The target was a protein from TACK group archaea containing a dinitrogenase iron-molybdenum cofactor biosynthesis domain, and the binder was a nanobody. All structures and binding effects described here were computed, and none was measured.

Target sequence: MHKYPVSMNSFAMKIVVPLGDNNGLESTLSDHFGRSPYYAVVEVIDDKIESVDVVENPREQGLRPGEYCLRVNARYVIIKGDGGIGVKALSLFRENGVEVLRVDASTLKEAVQKFLRKEYEYFEGEGCRGVHQPSGPFYG

Starting nanobody sequence: QVQLQESGGGLVQAGGSLRLSCAASGNSIIIANIGWYRQAPGKEREFVAAIDFFDSTKYADSVKGRFTISRDNAKNTVYLQMNSLKPEDTAVYYCASRSRRYWGQGTQVTVSS

Structure prediction before any mutation:
């Protein structure tokens, strides 16, 4: 199962982290994936940070944040531990092999540190749906 | 696109000090892992110092105790404080990402005897 050595470019990946503000590594994490004013696009090569690019929510350019994550070829999306993600974005990610992680962190720096240390949980739910979500197919 | 820019080079007497800065262009790029390298005329580029995302540092033996690398996250800037400069430190100094895919244009440091 484990593959033997390949070129370093085979292990490059991108992670997207929704942000509540743009204050460099001290930027706060957003409470909601789709309504974040900013997103950090983090490039990781061989388990080390190569670059971090903070962009404004692409909705003002007519692009949904979930679609943007696919365009940058994100492998992971990090949400803070009590943050939300909508059913549509979550479905899009699952259909396209994007993993959603929960990280108990307040800042971008903390979230990336915990990601590199494997201190996260995979998001396993159905996405944000209250007990009164009338359009969803899975009411309890 | 990541673009790095060095500043702070110049001419200094032996025994003097300089502080180099490495900043990314614009406000969208965050400097997480940065190394400093230098190249004297006719020589190969050599490693000087590095700081990683966790603020762990490494130094070449030739600069240990004289140079200090640090990061200011609020300013998104990495610094190389160079003390007790010697003529042998004369070189163009470059900052680069850890993978060395992204380089600055370099800043000249000249140490006169």
């Amino acid at each position: 199962m484990h593959k033997y050595p390949v070129s370093m470019n085979s292990f490059a990946m991108k992670i997207v982290v929704p942000l509540g503000d743009n204050n460099g590594l001290e930027s706060t994490l957003s409470d909601h994936f789709g309504r974040s004013p900013y997103y950090a696009v983090v490039e990781v090569i061989d388990d080390k940070i190569e670059s971090v690019d903070v962009v404004e929510n692409p909705r003002e350019q007519g692009l949904r944040p979930g679609e943007y994550c696919l365009r940058v070829n994100a492998r992971y999306v990090i949400i803070k531990g009590d943050g939300g993600i909508g059913v549509k974005a979550l479905s899009l990610f699952r259909e396209n092999g994007v993993e959603v992680l929960r990280v108990d962190a307040s800042t971008l720096k903390e979230a990336v540190q915990k990601f590199l240390r494997k201190e996260y949980e995979y998001f396993e739910g159905e996405g944000c749906r209250g007990v009164h979500q009338p359009s969803g197919p899975f009411y309890g | 696109q990541v673009q790095l820019q060095e500043s702070g080079g110049g001419l200094v007497q032996a025994g003097g000090s300089l502080r180099l800065s490495c900043a990314a262009s614009g406000n969208s790029i965050i400097i997480a892992n940065i190394g400093w390298y230098r190249q004297a005329p006719g020589k190969e580029r050599e490693f000087v110092a590095a700081i990683d995302f966790f603020d762990s540092t490494k130094y070449a033996d030739s600069v240990k105790g004289r140079f200090t690398i640090s990061r200011d996250n609020a300013k998104n800037t990495v610094y190389l404080q160079m003390n007790s400069l010697k003529p042998e430190d004369t070189a163009v100094y470059y900052c680069a990402s850890r993978s060395r895919r992204y380089w600055g244009q370099g800043t000249q440091v000249t140490v006169s005897s």

The site on the target comprised a loop (N22 to E26), strand residues between E43 and V54, and a helical face between L108 and R117. Residues were numbered sequentially along each chain, without an antibody numbering scheme. Each variant was made from the running best, initially the starting nanobody, and compared with it.

## Variant 1: R98H

R98H, in CDR3, was predicted to improve binding and became the running best. Both arginine and histidine lay against target K48, and binder S99 gained a contact with target I45. Removing a full positive charge from beside a lysine may have relieved repulsion.

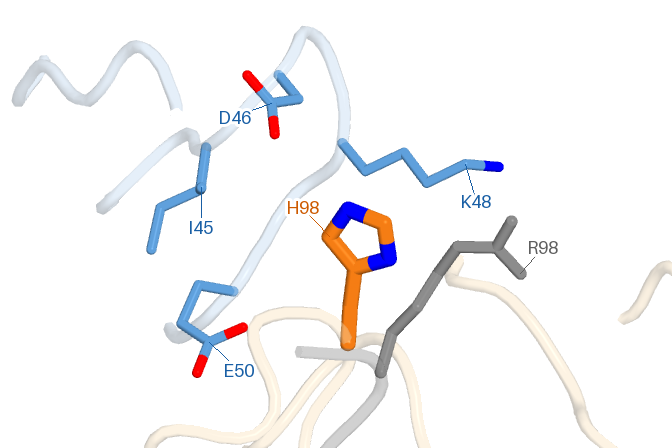
R98H is shown with target I45, D46, K48 and E50, with the old side chain gray, the new one orange and target residues blue, as in all close-ups. Each close-up shows one of several predicted models, with close polar atoms joined by dashes; the text goes by what most predictions agree on, which may be fewer bonds.

## Variant 2: A32P

Computed binding went up with A32P in CDR1, and the edit was kept. Proline retained the contact with target I49 but, lacking an amide hydrogen, gave up alanine's backbone hydrogen bond to target E50. Binder I31 gained a contact with target S51, and binder F53 with target Q113. A stiffer loop may have outweighed the lost bond.

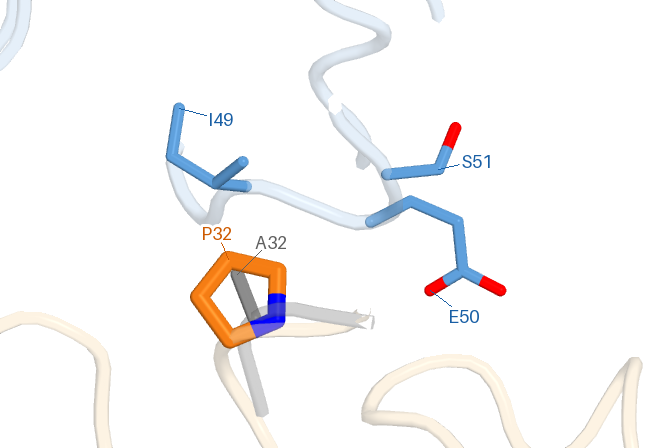
A32P is shown with target I49, E50 and S51.

## Variant 3: I30L and S97N

I30L in CDR1 and S97N in CDR3 together came out behind in the prediction and were dropped. Leucine kept isoleucine's contacts with target G24, L25 and V52, and asparagine, like serine, hydrogen-bonded to target E50. Binder S99 lost a backbone hydrogen bond to E50, but binder S28 and N73 gained contacts, so the cause was unclear.

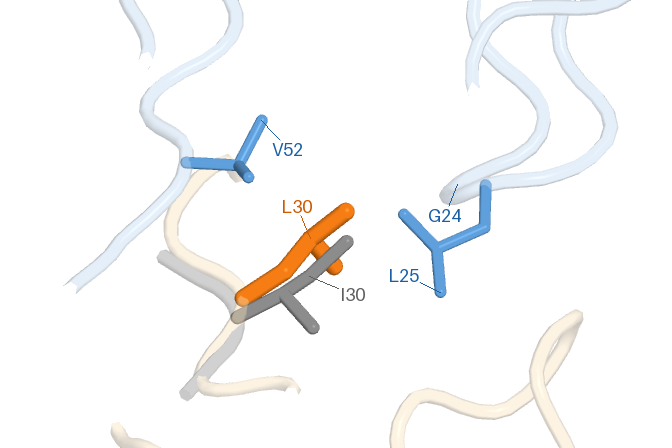
I30L is shown with target G24, L25 and V52.

## Variant 4: S28N

S28N, in CDR1, was predicted to leave binding about the same and was not adopted. Serine had only grazed target V52, D53 and V54. Asparagine hydrogen-bonded to target N22, rested against V54 and paired with its backbone, yet these added contacts brought no clear computed benefit.

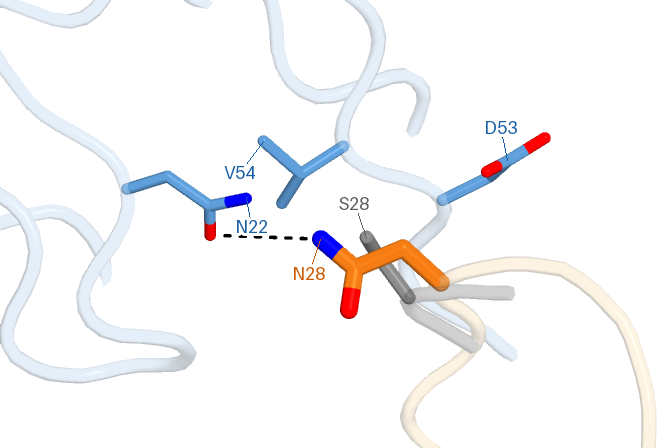
S28N is shown with target N22, D53 and V54.

## Variant 5: F54L

F54L, in CDR2, was expected to help and joined the running best. Phenylalanine had lain against Q113, L116 and R117 of the target helix, whereas leucine touched K109 and Q113. Binder I30 and F53 lost some hydrophobic contacts, while binder P32 reached target L25 and binder S28 bonded to target D53. The smaller side chain may have let the nanobody settle differently against the helix.

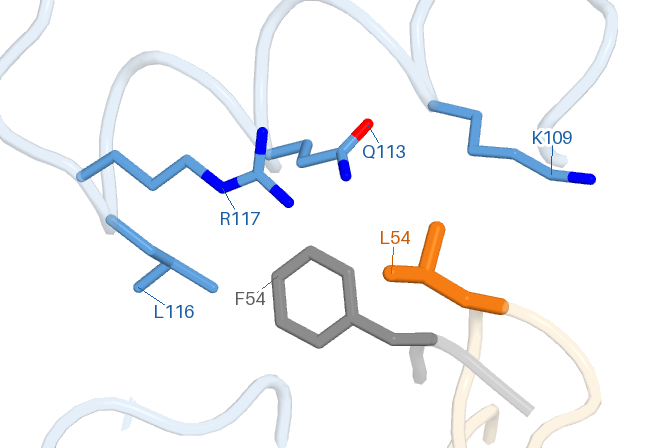
F54L is shown with target K109, Q113, L116 and R117.

## Variant 6: I30Y and S99R

The pairing of I30Y in CDR1 with S99R in CDR3 was predicted to be very harmful and was discarded. Tyrosine added contacts with target N22 and V54. Arginine formed a salt bridge with target D46 but lost serine's hydrogen bonds to target E50, and binder S97 also let go of E50. The weakened hold on E50 may have mattered, though neither edit was tested alone.

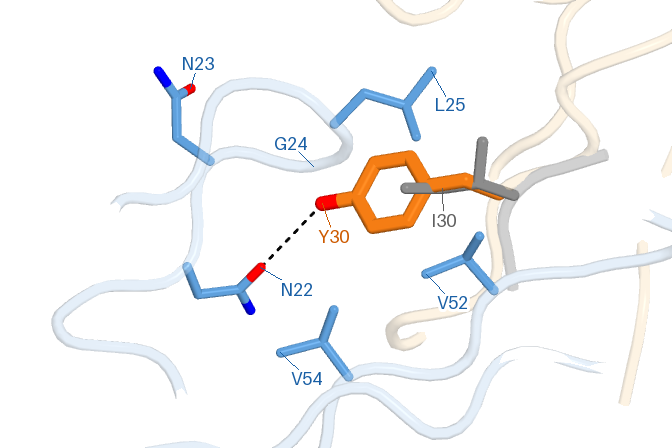
I30Y is shown with target N22, N23, G24, L25, V52 and V54.

## Variant 7: F53I and H98Q

F53I in CDR2 and H98Q in CDR3 came out ahead in the prediction, and both were carried forward. Phenylalanine had touched target I49, K109, Q113 and L116; isoleucine instead sat against V112 and hydrogen-bonded through its backbone to Q113. Glutamine stayed beside target K48 without histidine's bond to the target I45 backbone. Binder I30 regained contacts with target L25 and V52. A closer fit at the helix was plausible, but the credit could not be divided.

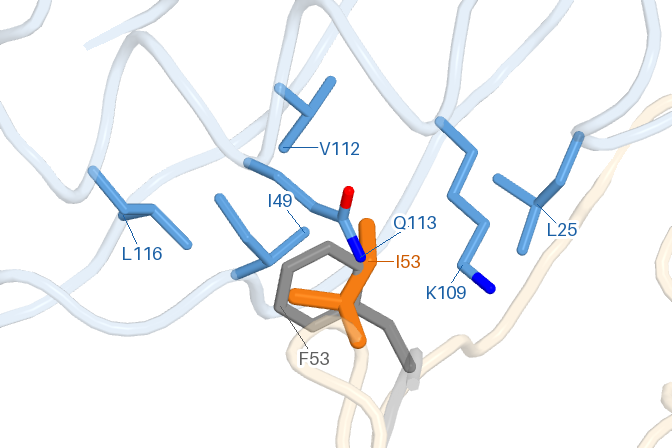
F53I is shown with target L25, I49, K109, V112, Q113 and L116.

## Variant 8: N33Y

Computed binding fell sharply with N33Y in CDR1, which was not kept. Asparagine had hydrogen-bonded to the backbone of target I49, while tyrosine hardly reached that residue. Binder framework residues R71 and N73 also lost their hold on target L25. The ring probably could not replace a short amide at the strand edge and shifted the binder.

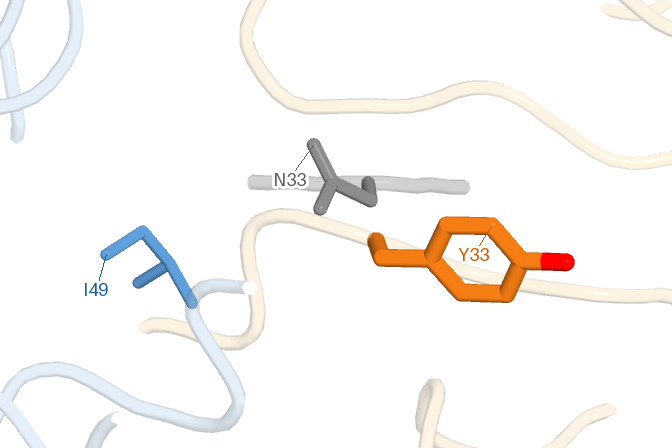
N33Y is shown with target I49.

## Variant 9: P32A and Q98R

Restoring two starting residues, through P32A in CDR1 and Q98R in CDR3, was predicted to impair binding severely, and the running best stood. Proline had contacted target I49, and glutamine target K48. The variant could not be placed reliably on the target, so no new contacts could be assigned. The result agreed in direction with variants 1 and 2.

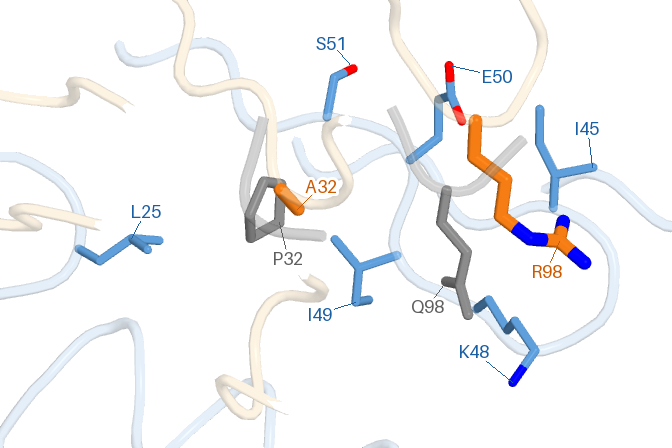
P32A and Q98R are shown with target L25, I45, K48, I49, E50 and S51.

## Variant 10: R101G

R101G, in CDR3, was expected to hurt considerably and was set aside. Arginine's salt bridge with target E50 disappeared, as did the contacts of binder Q98 with target K48 and binder Y102 with E50. Binder R100 took up contacts with target E43 and E50, apparently without compensating. Both the lost charge and a looser loop could have contributed.

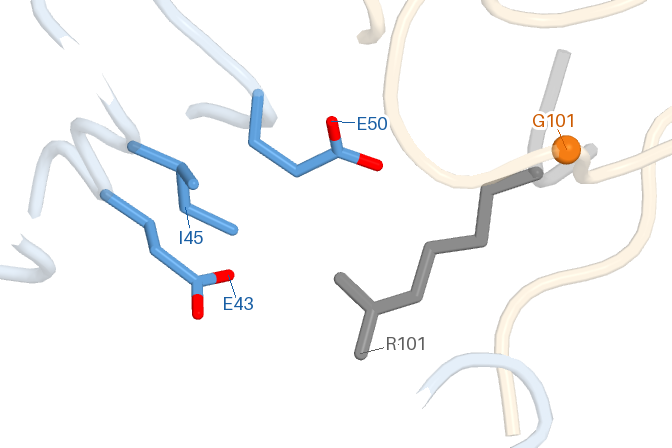
R101G is shown with target E43, I45 and E50.

## Variant 11: I30G

With I30G in CDR1, the design fell far behind in the prediction and was abandoned. Isoleucine had nestled against target G24, L25 and V52 while pairing with the V52 backbone. With glycine, no dependable binding arrangement emerged, suggesting that this side chain anchored CDR1 between the target's loop and strand.

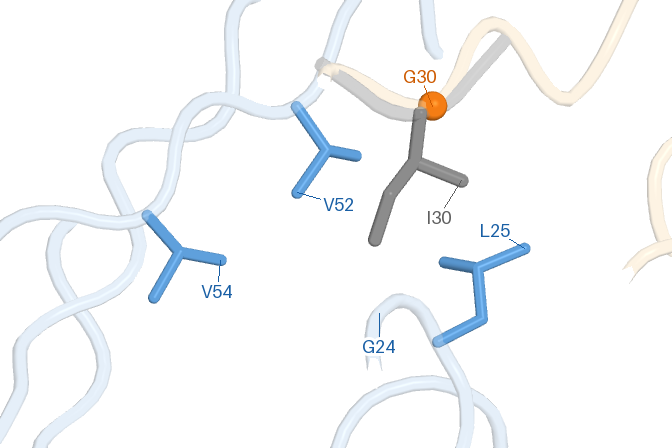
I30G is shown with target G24, L25, V52 and V54.

## Variant 12: D55T

D55T, in CDR2, was predicted to be strongly harmful and was rejected. Aspartate had formed a salt bridge with target K109, whereas neutral threonine made no lasting contact. Binder I53 also left target V112 and Q113 for L25. The charge pair therefore seemed to hold CDR2 against the helix.

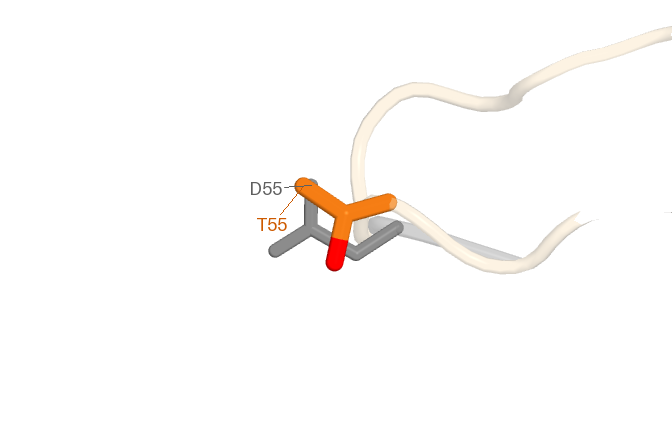
D55T is shown with the old binder laid onto the new pose, with no target residue near enough to be drawn.

## Variant 13: S28N and S99I

Computed binding rose with S28N in CDR1 plus S99I in CDR3, and this variant became the running best. Asparagine traded serine's hydrogen bond to target D53 for one to N22 and leaned on V54. Isoleucine replaced a hydrogen bond to target E50 with side-chain contacts to I45 and E50, while binder S97 regained its bond to E50. The neutral result of S28N in variant 4 pointed toward S99I, but that test used an earlier background.

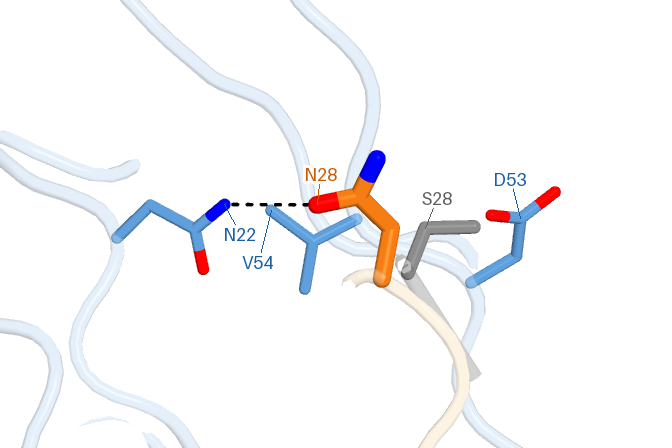
S28N is shown with target N22, D53 and V54.

## Variant 14: I29F

I29F, in CDR1, was predicted to impair binding greatly and was not retained. Isoleucine had touched only target D53, while phenylalanine spread across S51, V52 and D53. No contact was lost, so the contacts did not explain the outcome.

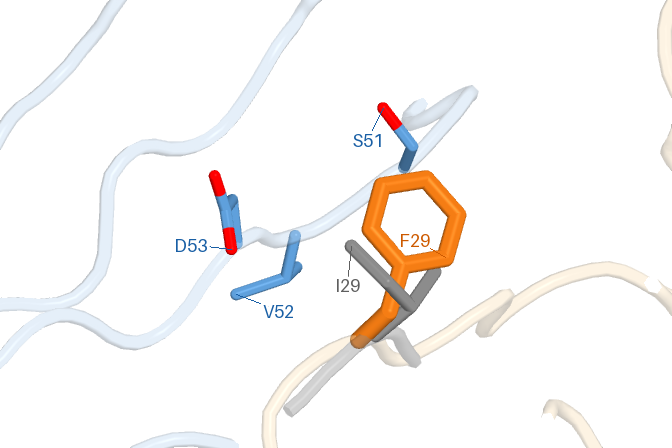
I29F is shown with target S51, V52 and D53.

## Variant 15: Q98R

On its own, Q98R in CDR3 came out far behind in the prediction, and glutamine stayed. Arginine still lay against target K48, and binder N73 lost a hydrogen bond to target E26. As in variant 1, repulsion from the lysine was a likely explanation. This edit might also have sufficed to cause the loss in variant 9.

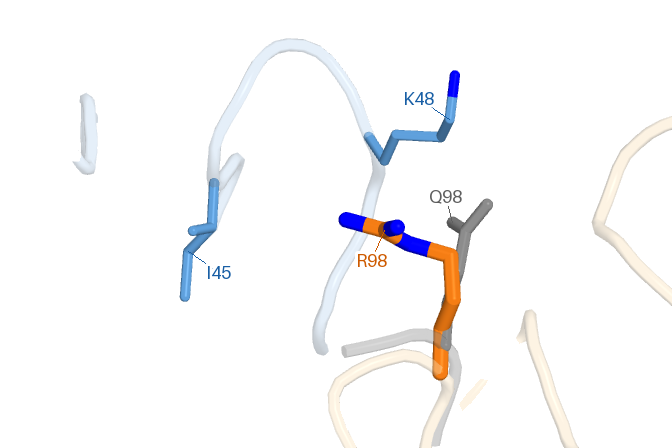
Q98R is shown with target I45 and K48.

## Variant 16: S97N and Y102F

Two CDR3 edits, S97N and Y102F, were together expected to hurt badly and were dropped. Asparagine kept the hydrogen bond to target E50 and added one to its backbone, but phenylalanine only brushed E50, where tyrosine had rested. Binder Q98 left target K48, and binder R100 replaced R101 in the salt bridge with target E43. The loop appeared to have rearranged, although neither edit could be singled out.

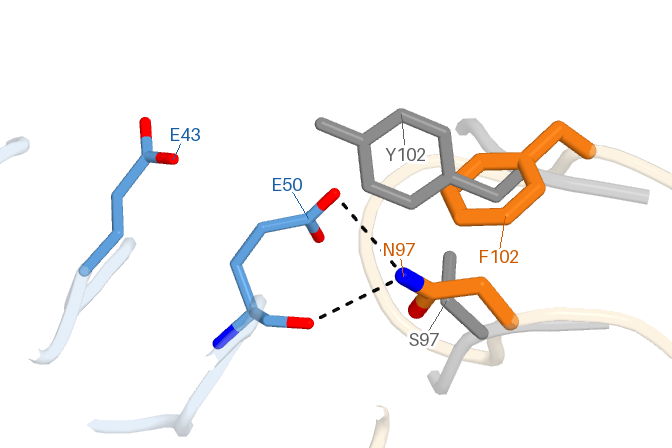
S97N and Y102F are shown with target E43 and E50.

## Variant 17: N28S and I99G

Computed binding dropped steeply with N28S in CDR1 and I99G in CDR3, so neither was kept. Serine bonded to target D53 instead of N22 and kept the backbone pairing with V54. Glycine lost isoleucine's contacts with target I45 and E50. Since serine at position 28 had been tolerated earlier, the glycine was the likelier cause, though it was not isolated.

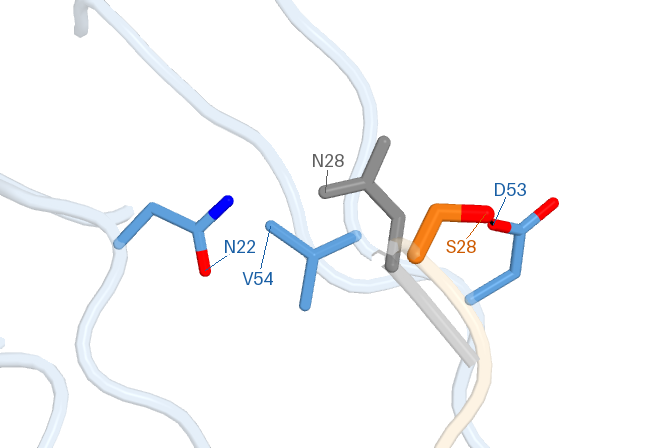
N28S is shown with target N22, D53 and V54.

## Variant 18: S97P

S97P, in CDR3, was predicted to be highly harmful and was not adopted. Proline could not donate serine's hydrogen bond to target E50. Binder Q98 also lost target K48, and binder R101 its salt bridge with target E43, suggesting that the rigid ring distorted the loop.

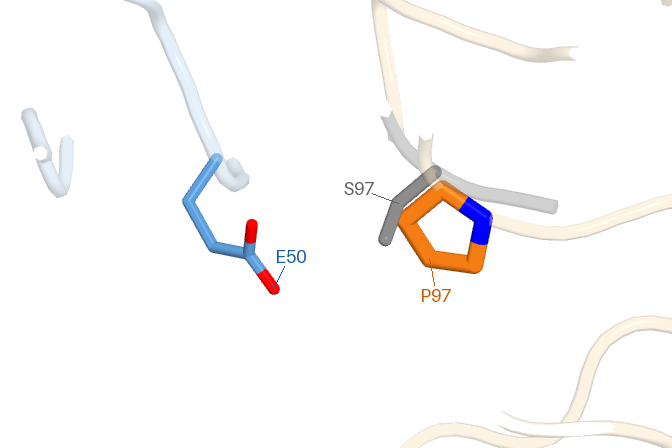
S97P is shown with target E50.

## Final design and target preferences

The best design overall was variant 13, which carried S28N, A32P, F53I, F54L, R98Q and S99I. It came out far ahead of the starting nanobody in the prediction, with a confidently modelled interface.

Final nanobody sequence: QVQLQESGGGLVQAGGSLRLSCAASGNNIIIPNIGWYRQAPGKEREFVAAIDILDSTKYADSVKGRFTISRDNAKNTVYLQMNSLKPEDTAVYYCASQIRRYWGQGTQVTVSS

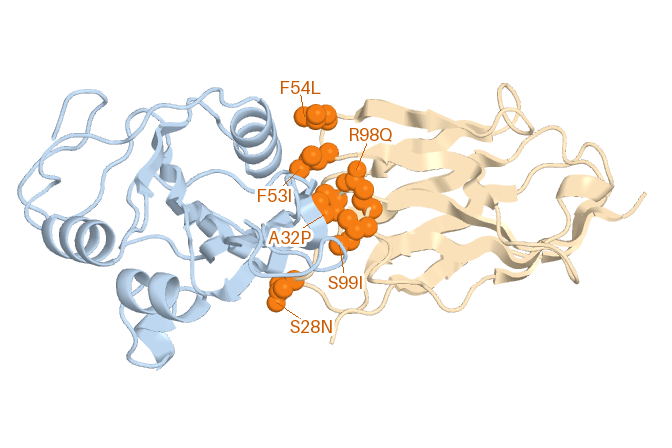
The whole final complex is shown with the target pale blue, the binder pale orange and side chains that differ from the start as orange spheres.

Along the target strand, the predictions favored a CDR1 that paired with the backbone of V52 and V54 through binder positions 30 and 28. They preferred isoleucine at 30 against target G24, L25 and V52, and proline at 32 and asparagine at 33 beside target I49. At the helix, they favored aliphatic residues at binder 53 and 54, and aspartate at 55 opposite target K109. Framework residues R71, N73 and N76 supported the target loop.

In CDR3, the predictions favored a small hydrogen-bond donor at 97 and arginine at 101 for the target's acidic E50 and E43, with tyrosine retained at 102. The best design also placed a neutral residue at 98 beside target K48 and isoleucine at 99 against target I45.

The predictions argued against aromatic rings at binder 29 and 33, glycine at 30 or 101, proline at 97, arginine at 98 and loss of the charge at 55. Additional contacts alone did not reliably improve computed binding.